Designing a minibinder for Trypanosoma Peroxin-14

An arginine stood at one edge of the binding site on Trypanosoma Peroxin-14, offering both a positive charge and a long side chain to lean against. Beyond it lay two phenylalanines and, at another edge, a lysine. All structures and changes in binding described here were predicted by computation, not measured.

The target sequence, possibly a single domain of the protein: GAMAWPEESEKRKRVSSAVQFLHDSRVKITPAANKIQFLKSKGLTTEEVCEAFEKAGQTIPLDEIKKIMN

The starting binder, 79 residues long: NSSEEFPEQLDIAQEFIRAFEANPEEFENKEEVKEAAKRFKEEYGIEDLKDFIRVLFPDKEKADKLIKLLERILEEEEQ

Folding the sequences together gives this model.
């Protein structure tokens, strides 16, 4: 996969920024619902939110993510 | 450029929270607070400021109060 066109590049930026956000020490102690709501407000899709939490090493139940994203 | 904004925006939102917690009654009277709020609005917009405060300030009542004070400050600048 590879070299991305603008849409894929924007997805990579969103996910990368989300991972950076989730690693912030102040954000780590924030309730998961608040973090998910924030990422939703920044335009991430459910898949992108799941990827961000996975990359950040934070386990959040998929059902909880889906509930807030819907 | 925009990919580096979250750390800066988080830092600024945290400073608003610290200033509010240190002296809630004088928060909106401090000139440095007013100037910082205007700069944030011009550079990033008020909606981002609210979003970052909500995520960083888990006490919803305090977060809403801080947001309301910032909104009041920024309405005043429209003069």
């Amino acid at each position: 996969g590879a070299m991305a066109w603008p849409e894929e590049s924007e997805k990579r930026k969103r996910v990368s920024s989300a991972v950076q956000f989730l690693h912030d020490s102040r954000v780590k102690i924030t309730p998961a619902a608040n973090k998910i709501q924030f990422l939703k407000s920044k335009g991430l899709t459910t898949e992108e939110v799941c990827e961000a939490f996975e990359k950040a090493g934070q386990t959040i139940p998929l059902d909880e993510i889906k509930k807030i994203m819907n | 450029n925009s990919s580096e904004e979250f750390p800066e925006q988080l830092d600024i939102a945290q400073e608003f929270i610290r200033a509010f917690e240190a002296n809630p009654e004088e928060f909106e009277n401090k000139e440095e607070v007013k100037e910082a709020a205007k700069r944030f609005k011009e550079e990033y917009g008020i909606e981002d400021l609210k979003d970052f405060i909500r995520v960083l300030f888990p006490d919803k009542e305090k977060a809403d109060k801080l947001i309301k004070l910032l909104e009041r400050i920024l309405e005043e600048e429209e003069q």

The binder met the target with two helices. From helix 1, Phe6, Pro7 and Leu10 lay against the target, while Asp11 and Gln14 engaged that arginine, Arg26. From helix 4, Asp48 and Asp51 paired with target Lys42, Phe52 touched target Phe38, and Val55 reached both target Phe21 and Phe38. Each design was made from, and compared with, the best one so far, called the parent.

1. Binding was examined for leucine 10 to phenylalanine with phenylalanine 52 to isoleucine, and the prediction was a loss relative to the parent. Binder Leu10 had rested on target Phe21 and Asp24, and binder Phe52 on target Phe38. The variant could not be placed reliably. Both swaps kept hydrophobic character, which suggested a problem of shape, though neither could be blamed alone.

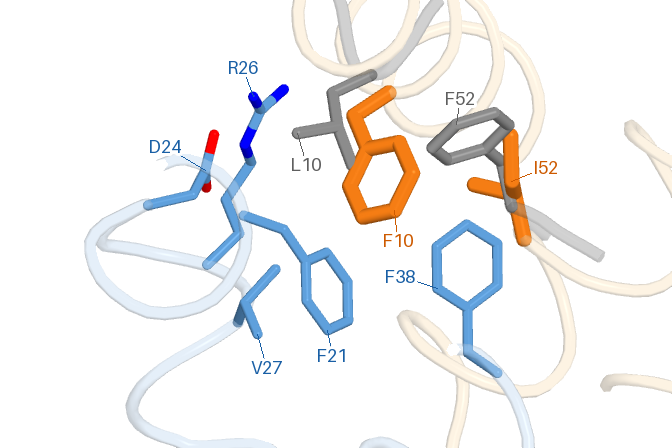
Leucine 10 to phenylalanine and phenylalanine 52 to isoleucine, with old side chains gray, new ones orange, and target Phe21, Asp24 and Phe38 among the residues in blue. Only one of the repeated predictions is pictured each time, with dashes for its possible hydrogen bonds; the discussion ignores those that don't recur across predictions.

2. The model said that glutamine 14 to methionine with leucine 56 to glycine left binding about as strong as before. Binder position 14 moved from target Arg26 to Asp24, while position 56 remained in faint contact. The whole binder shifted: its Pro7 left target Gln20, its Ser3 met target Arg14, and its Ile17 and Glu21 engaged target Arg26. These exchanges may have cancelled out, and the parent was kept.

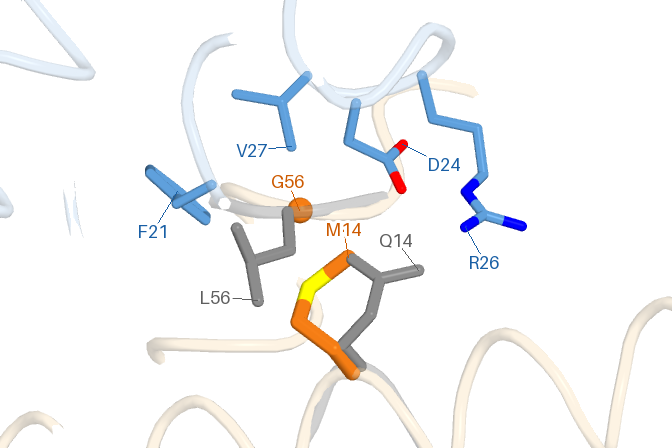
Glutamine 14 to methionine and leucine 56 to glycine near target Phe21, Asp24, Arg26 and Val27, with the old binder laid onto the new pose.

3. In the proline 7 to lysine variant, predicted recognition of the target was better. Binder Pro7 had lain against target Gln20, whereas the lysine only grazed target Arg26. Elsewhere, binder Leu10 gained target Val27 and binder Gln14 hydrogen-bonded to Arg26, although binder Phe6 lost target Phe38. Proline constrains a helical backbone, so its removal may have let helix 1 settle differently. This design became the parent.

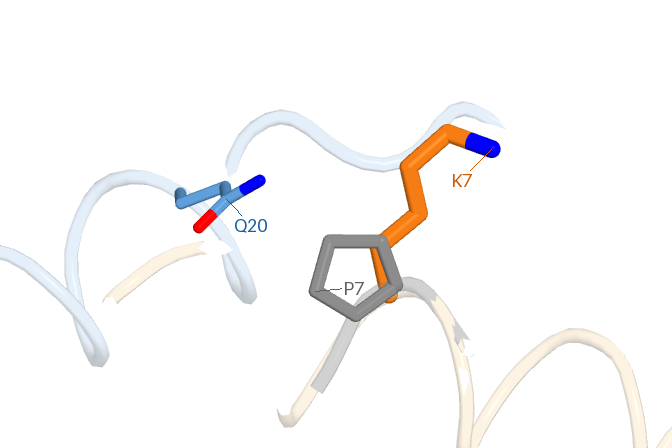
Proline 7 to lysine, shown with target Gln20.

4. With leucine 10 to tyrosine and glutamine 14 to tryptophan, the parent was expected to remain by far the better binder. Binder Leu10 had nestled against target Phe21, Asp24 and Val27, and binder Gln14 had hydrogen-bonded to target Arg26. No dependable arrangement emerged for the variant. Either bulky ring might have crowded this patch.

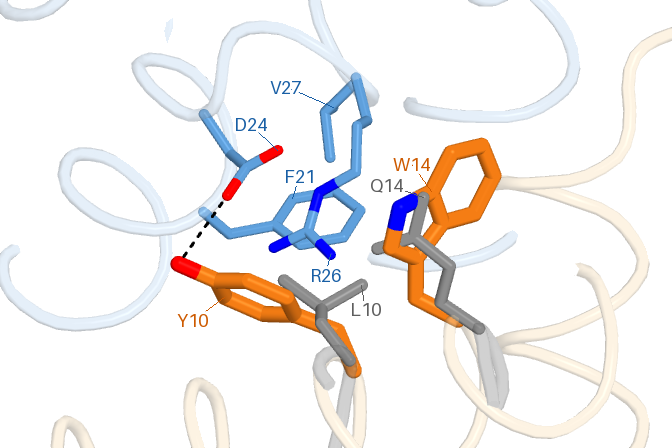
Leucine 10 to tyrosine and glutamine 14 to tryptophan, with target Phe21, Asp24, Arg26 and Val27.

5. When serine 2 to proline and lysine 7 to glutamate were applied, predicted binding stayed roughly flat. Binder position 2 skimmed target Ser17 before and after, and binder Glu7 only brushed target Gln20 and Arg26. Tolerance of the reversed charge suggested that design 3 owed more to losing proline than to gaining lysine. Neither swap was kept.

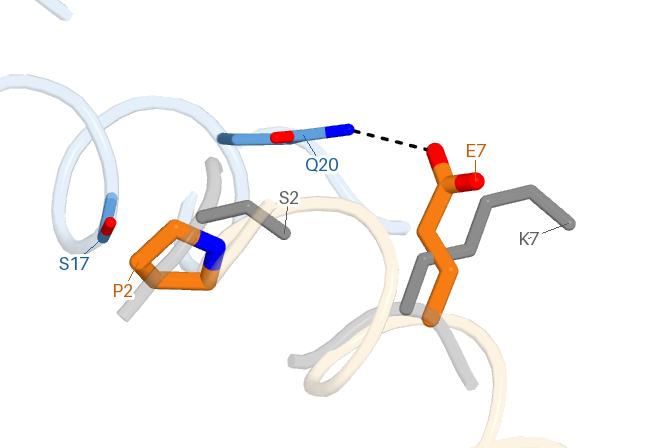
Serine 2 to proline and lysine 7 to glutamate, with target Ser17 and Gln20.

6. The swap was leucine 56 to methionine, and computed affinity worsened. Both side chains lay against target Arg26, so the contacts did not explain the loss. The binder kept Leu56.

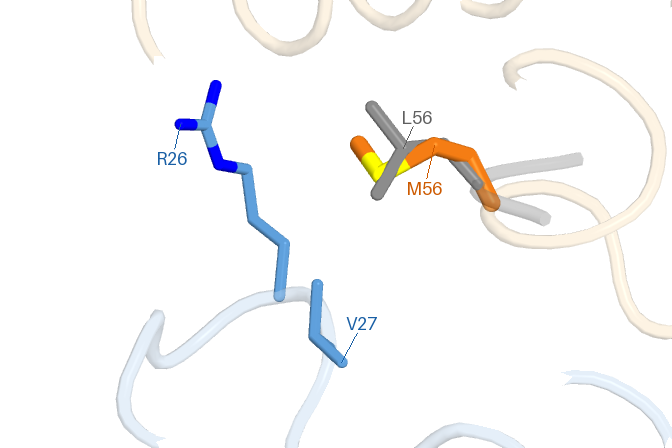
Leucine 56 to methionine, beside target Arg26 and Val27.

7. Binding was assessed for leucine 10 to lysine with aspartate 48 to leucine, and the result was a large predicted loss. The variant had no trustworthy placement. One swap put a charge where binder Leu10 had covered target Phe21 and Val27, and the other removed the salt bridge from binder Asp48 to target Lys42. Either could have been costly.

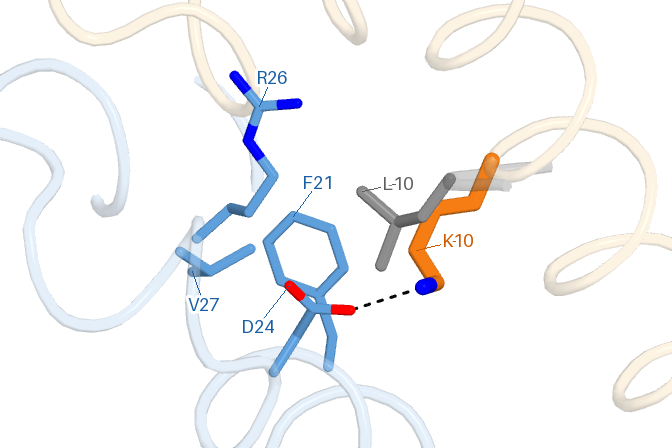
Leucine 10 to lysine, with target Phe21, Asp24, Arg26 and Val27.

8. According to the model, glutamate 32 to serine with phenylalanine 52 to leucine weakened the interface. Binder position 32, in helix 3, made no lasting target contact in either form. Binder Leu52 still touched target Phe38, and binder Phe6 regained that ring. The leucine may have been a poorer partner for Phe38 than an aromatic side chain, though an indirect effect of the serine remained possible.

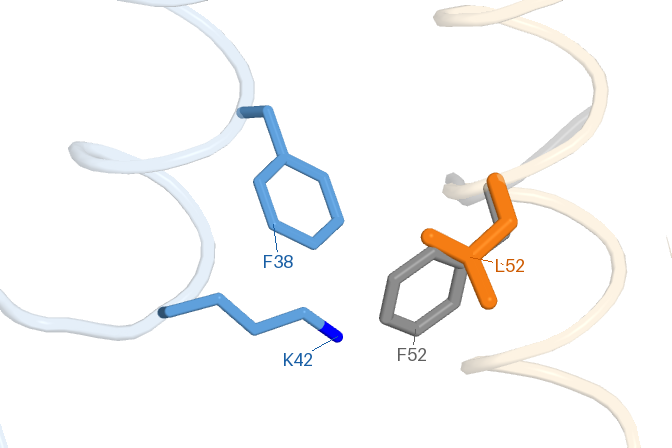
Phenylalanine 52 to leucine, beside target Phe38 and Lys42.

9. In the variant carrying aspartate 11 to glutamate and aspartate 51 to serine, modelled recognition was far poorer. Binder Asp11 had formed a salt bridge with target Arg26. Binder Asp51 had leaned on the target's Phe38, hydrogen-bonded to its Ser41 and paired with its Lys42. The new complex was too uncertain to read, but the longer acid may have fitted badly, or the small serine may have left Phe38 uncovered.

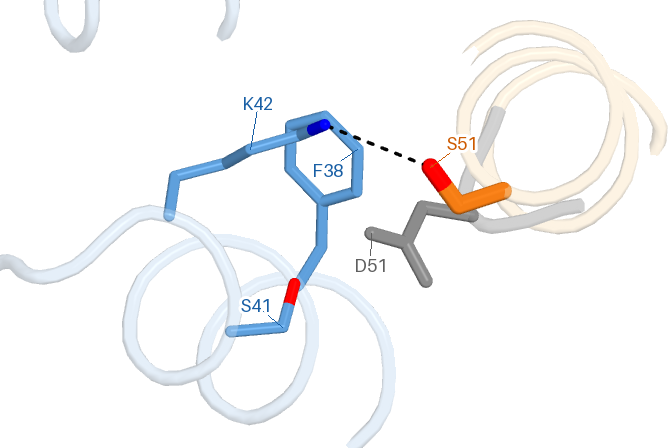
Aspartate 51 to serine, with target Phe38, Ser41 and Lys42.

10. With glutamate 4 to glycine and aspartate 51 to leucine, the parent was predicted to be outperformed. Binder position 4 hardly reached target Gln20 either way. Binder Leu51 gave up the aspartate's hydrogen bond and salt bridge and sat against target Phe38 and Ser41. A nonpolar neighbour plausibly suited that ring better than a charge did, although the swap was never tested alone. Both swaps were carried forward.

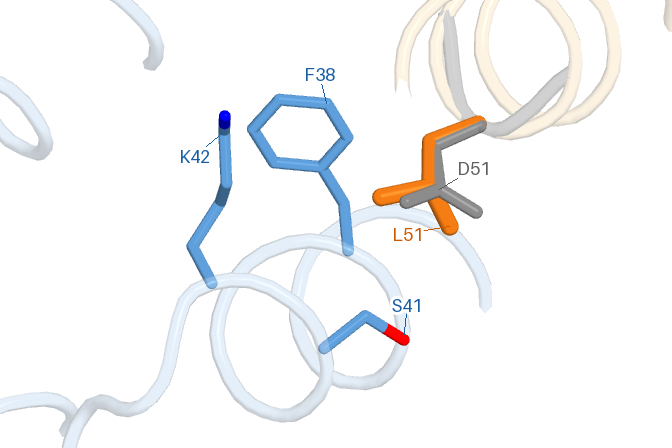
Aspartate 51 to leucine, with target Phe38, Ser41 and Lys42.

11. When phenylalanine 52 to leucine and valine 55 to arginine were applied, predicted binding went down sharply. Binder Val55 had been tucked among target Phe21, Asn34, Lys35 and Phe38, and the variant found no convincing position. A long, charged arginine probably fitted that space poorly, but binder Leu52, also present in design 8, may have shared the blame.

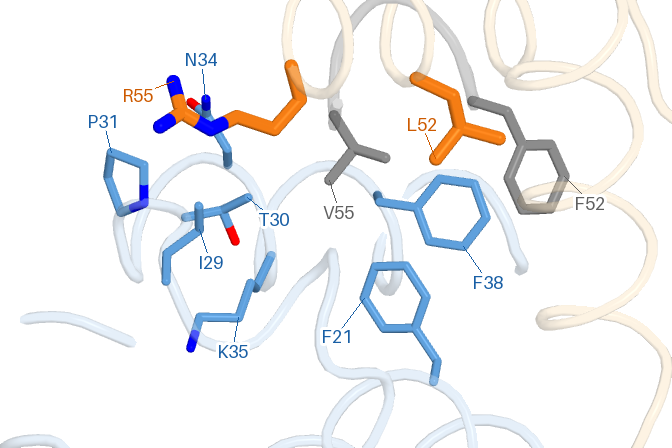
Valine 55 to arginine and phenylalanine 52 to leucine, with target residues including Phe21, Thr30, Asn34, Lys35 and Phe38.

12. The swaps were serine 2 to aspartate and leucine 10 to glutamate, and computed affinity worsened greatly. Binder Ser2 had scarcely met target Gln20, which made the loss of binder Leu10 the likelier cause. New contacts could not be assigned with confidence, but a glutamate there would have faced the target's hydrophobic Phe21 and Val27 and its like-charged Asp24.

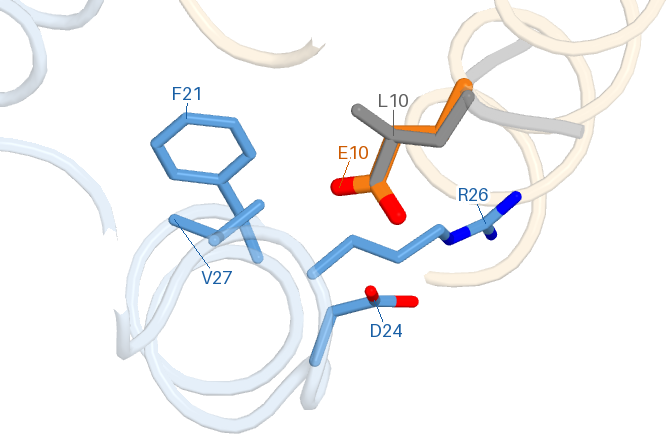
Leucine 10 to glutamate, with target Phe21, Asp24, Arg26 and Val27.

13. Binding was examined for phenylalanine 6 to methionine with glutamine 14 to tyrosine, and the prediction was a gain over the parent. Binder Met6 kept target Ser17 and Phe21 and exchanged Lys42 for Gln20. Binder Tyr14 lay against target Arg26 without the glutamine's hydrogen bond. Backbone hydrogen bonds from binder Leu10 and Val55, to target Arg26 and Thr30 respectively, also disappeared. A better fit by the flexible methionine, or an aromatic ring against arginine, may have outweighed those losses. Both swaps entered the parent.

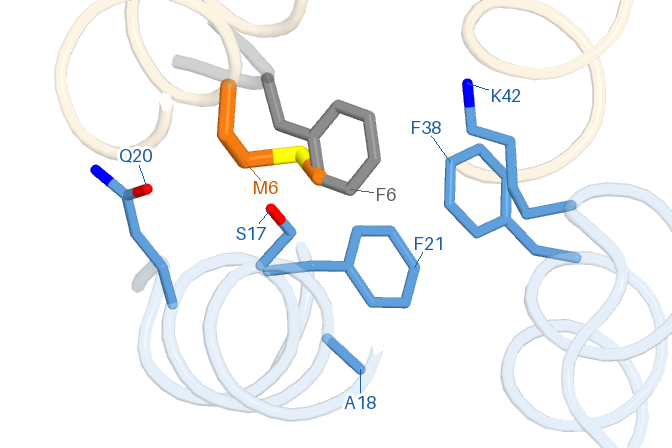
Phenylalanine 6 to methionine, with target residues including Ser17, Gln20, Phe21 and Lys42.

14. The model said that leucine 10 to valine greatly weakened the interface. Binder Val10 held target Phe21 but lost Asp24 and Val27, and binder Met6 lost target Gln20. New contacts from binder Ser3, Phe52 and Leu56 did not compensate. Valine is one carbon shorter than leucine, so this single swap suggested that the position needed reach as well as hydrophobicity.

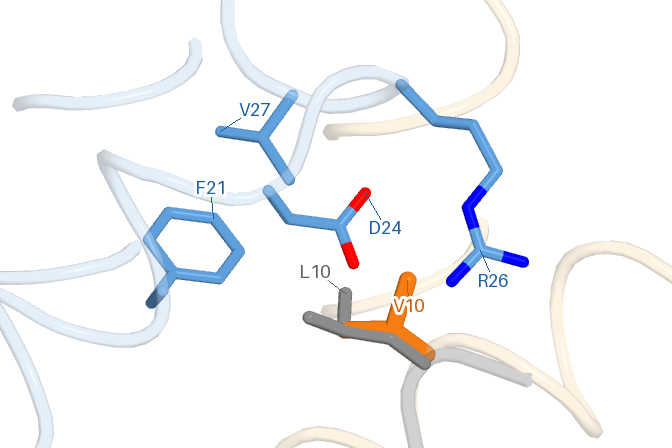
Leucine 10 to valine, with target Phe21, Asp24, Arg26 and Val27.

15. In the methionine 6 to serine variant, predicted recognition was poorer. Binder Met6 had spanned target Ser17, Gln20 and Phe21, whereas the serine held no stable contact. Binder Ser3 and Phe52 picked up target Gln20 and Phe21 respectively, but apparently could not replace a large nonpolar side chain.

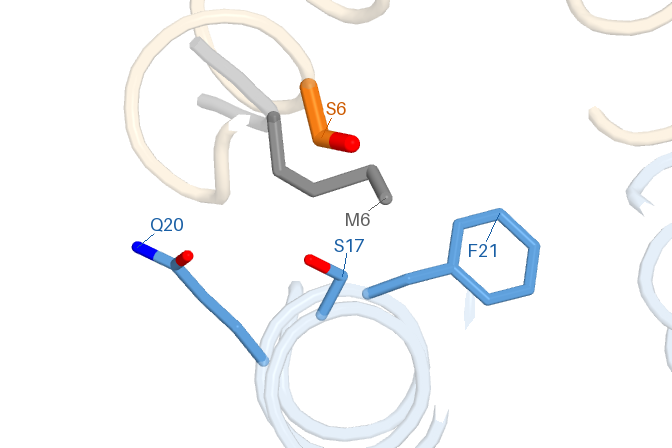
Methionine 6 to serine, with target Ser17, Gln20 and Phe21.

16. With leucine 51 to isoleucine, the parent was expected to be much the better binder. Binder Ile51 still touched target Phe38 and Ser41. In the binder's helix 1, however, Met6 traded target Gln20 for Phe38, and Leu10 lost target Val27. Isoleucine branches closer to the backbone than leucine, which may have altered how the binder was seated. The parent was kept.

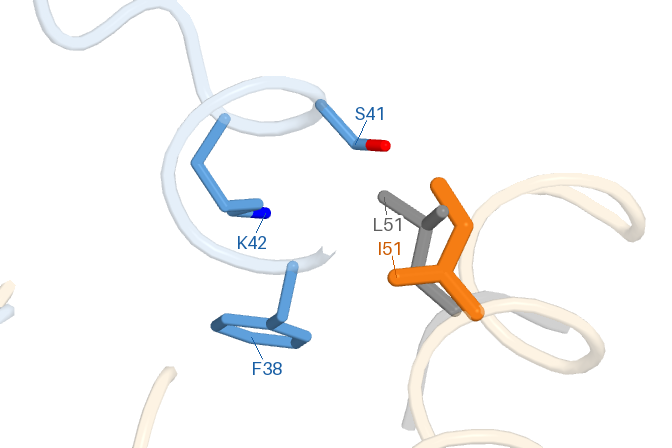
Leucine 51 to isoleucine, with target Phe38, Ser41 and Lys42.

The best overall was design 13, which had a confidently modelled interface and was predicted to bind far better than the start. It carried glutamate 4 to glycine, phenylalanine 6 to methionine, proline 7 to lysine, glutamine 14 to tyrosine and aspartate 51 to leucine.

Its sequence: NSSGEMKEQLDIAYEFIRAFEANPEEFENKEEVKEAAKRFKEEYGIEDLKLFIRVLFPDKEKADKLIKLLERILEEEEQ

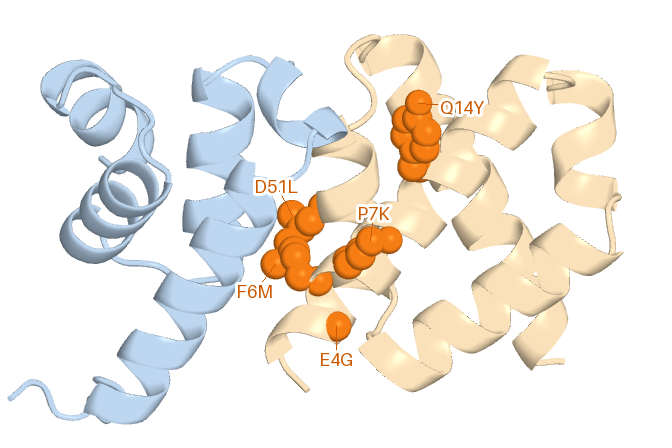
The whole final complex, with the target pale blue, the binder pale orange and the side chains that differ from the start as orange spheres.

The predictions favored a binder that covered target Phe21 and Phe38 with nonpolar side chains of particular shapes. On the binder, that meant leucine at 10 and 51, a long nonpolar residue such as methionine at 6 and, on evidence from paired swaps only, phenylalanine at 52 and compact valine at 55. At the edges, the best design retained binder Asp11 and Asp48 opposite target Arg26 and Lys42, and set binder Tyr14 and Leu56 against that arginine.

The choices to avoid in the binder, by the same predictions, were proline at 7, serine at 6, methionine at 56, and side chains that branch next to the backbone at 10 or 51. Designs with a charged or aromatic residue at 10, or arginine at 55, also fared worse, always alongside a second swap. Close nonpolar fit appeared to matter more to this target than keeping every hydrogen bond or salt bridge.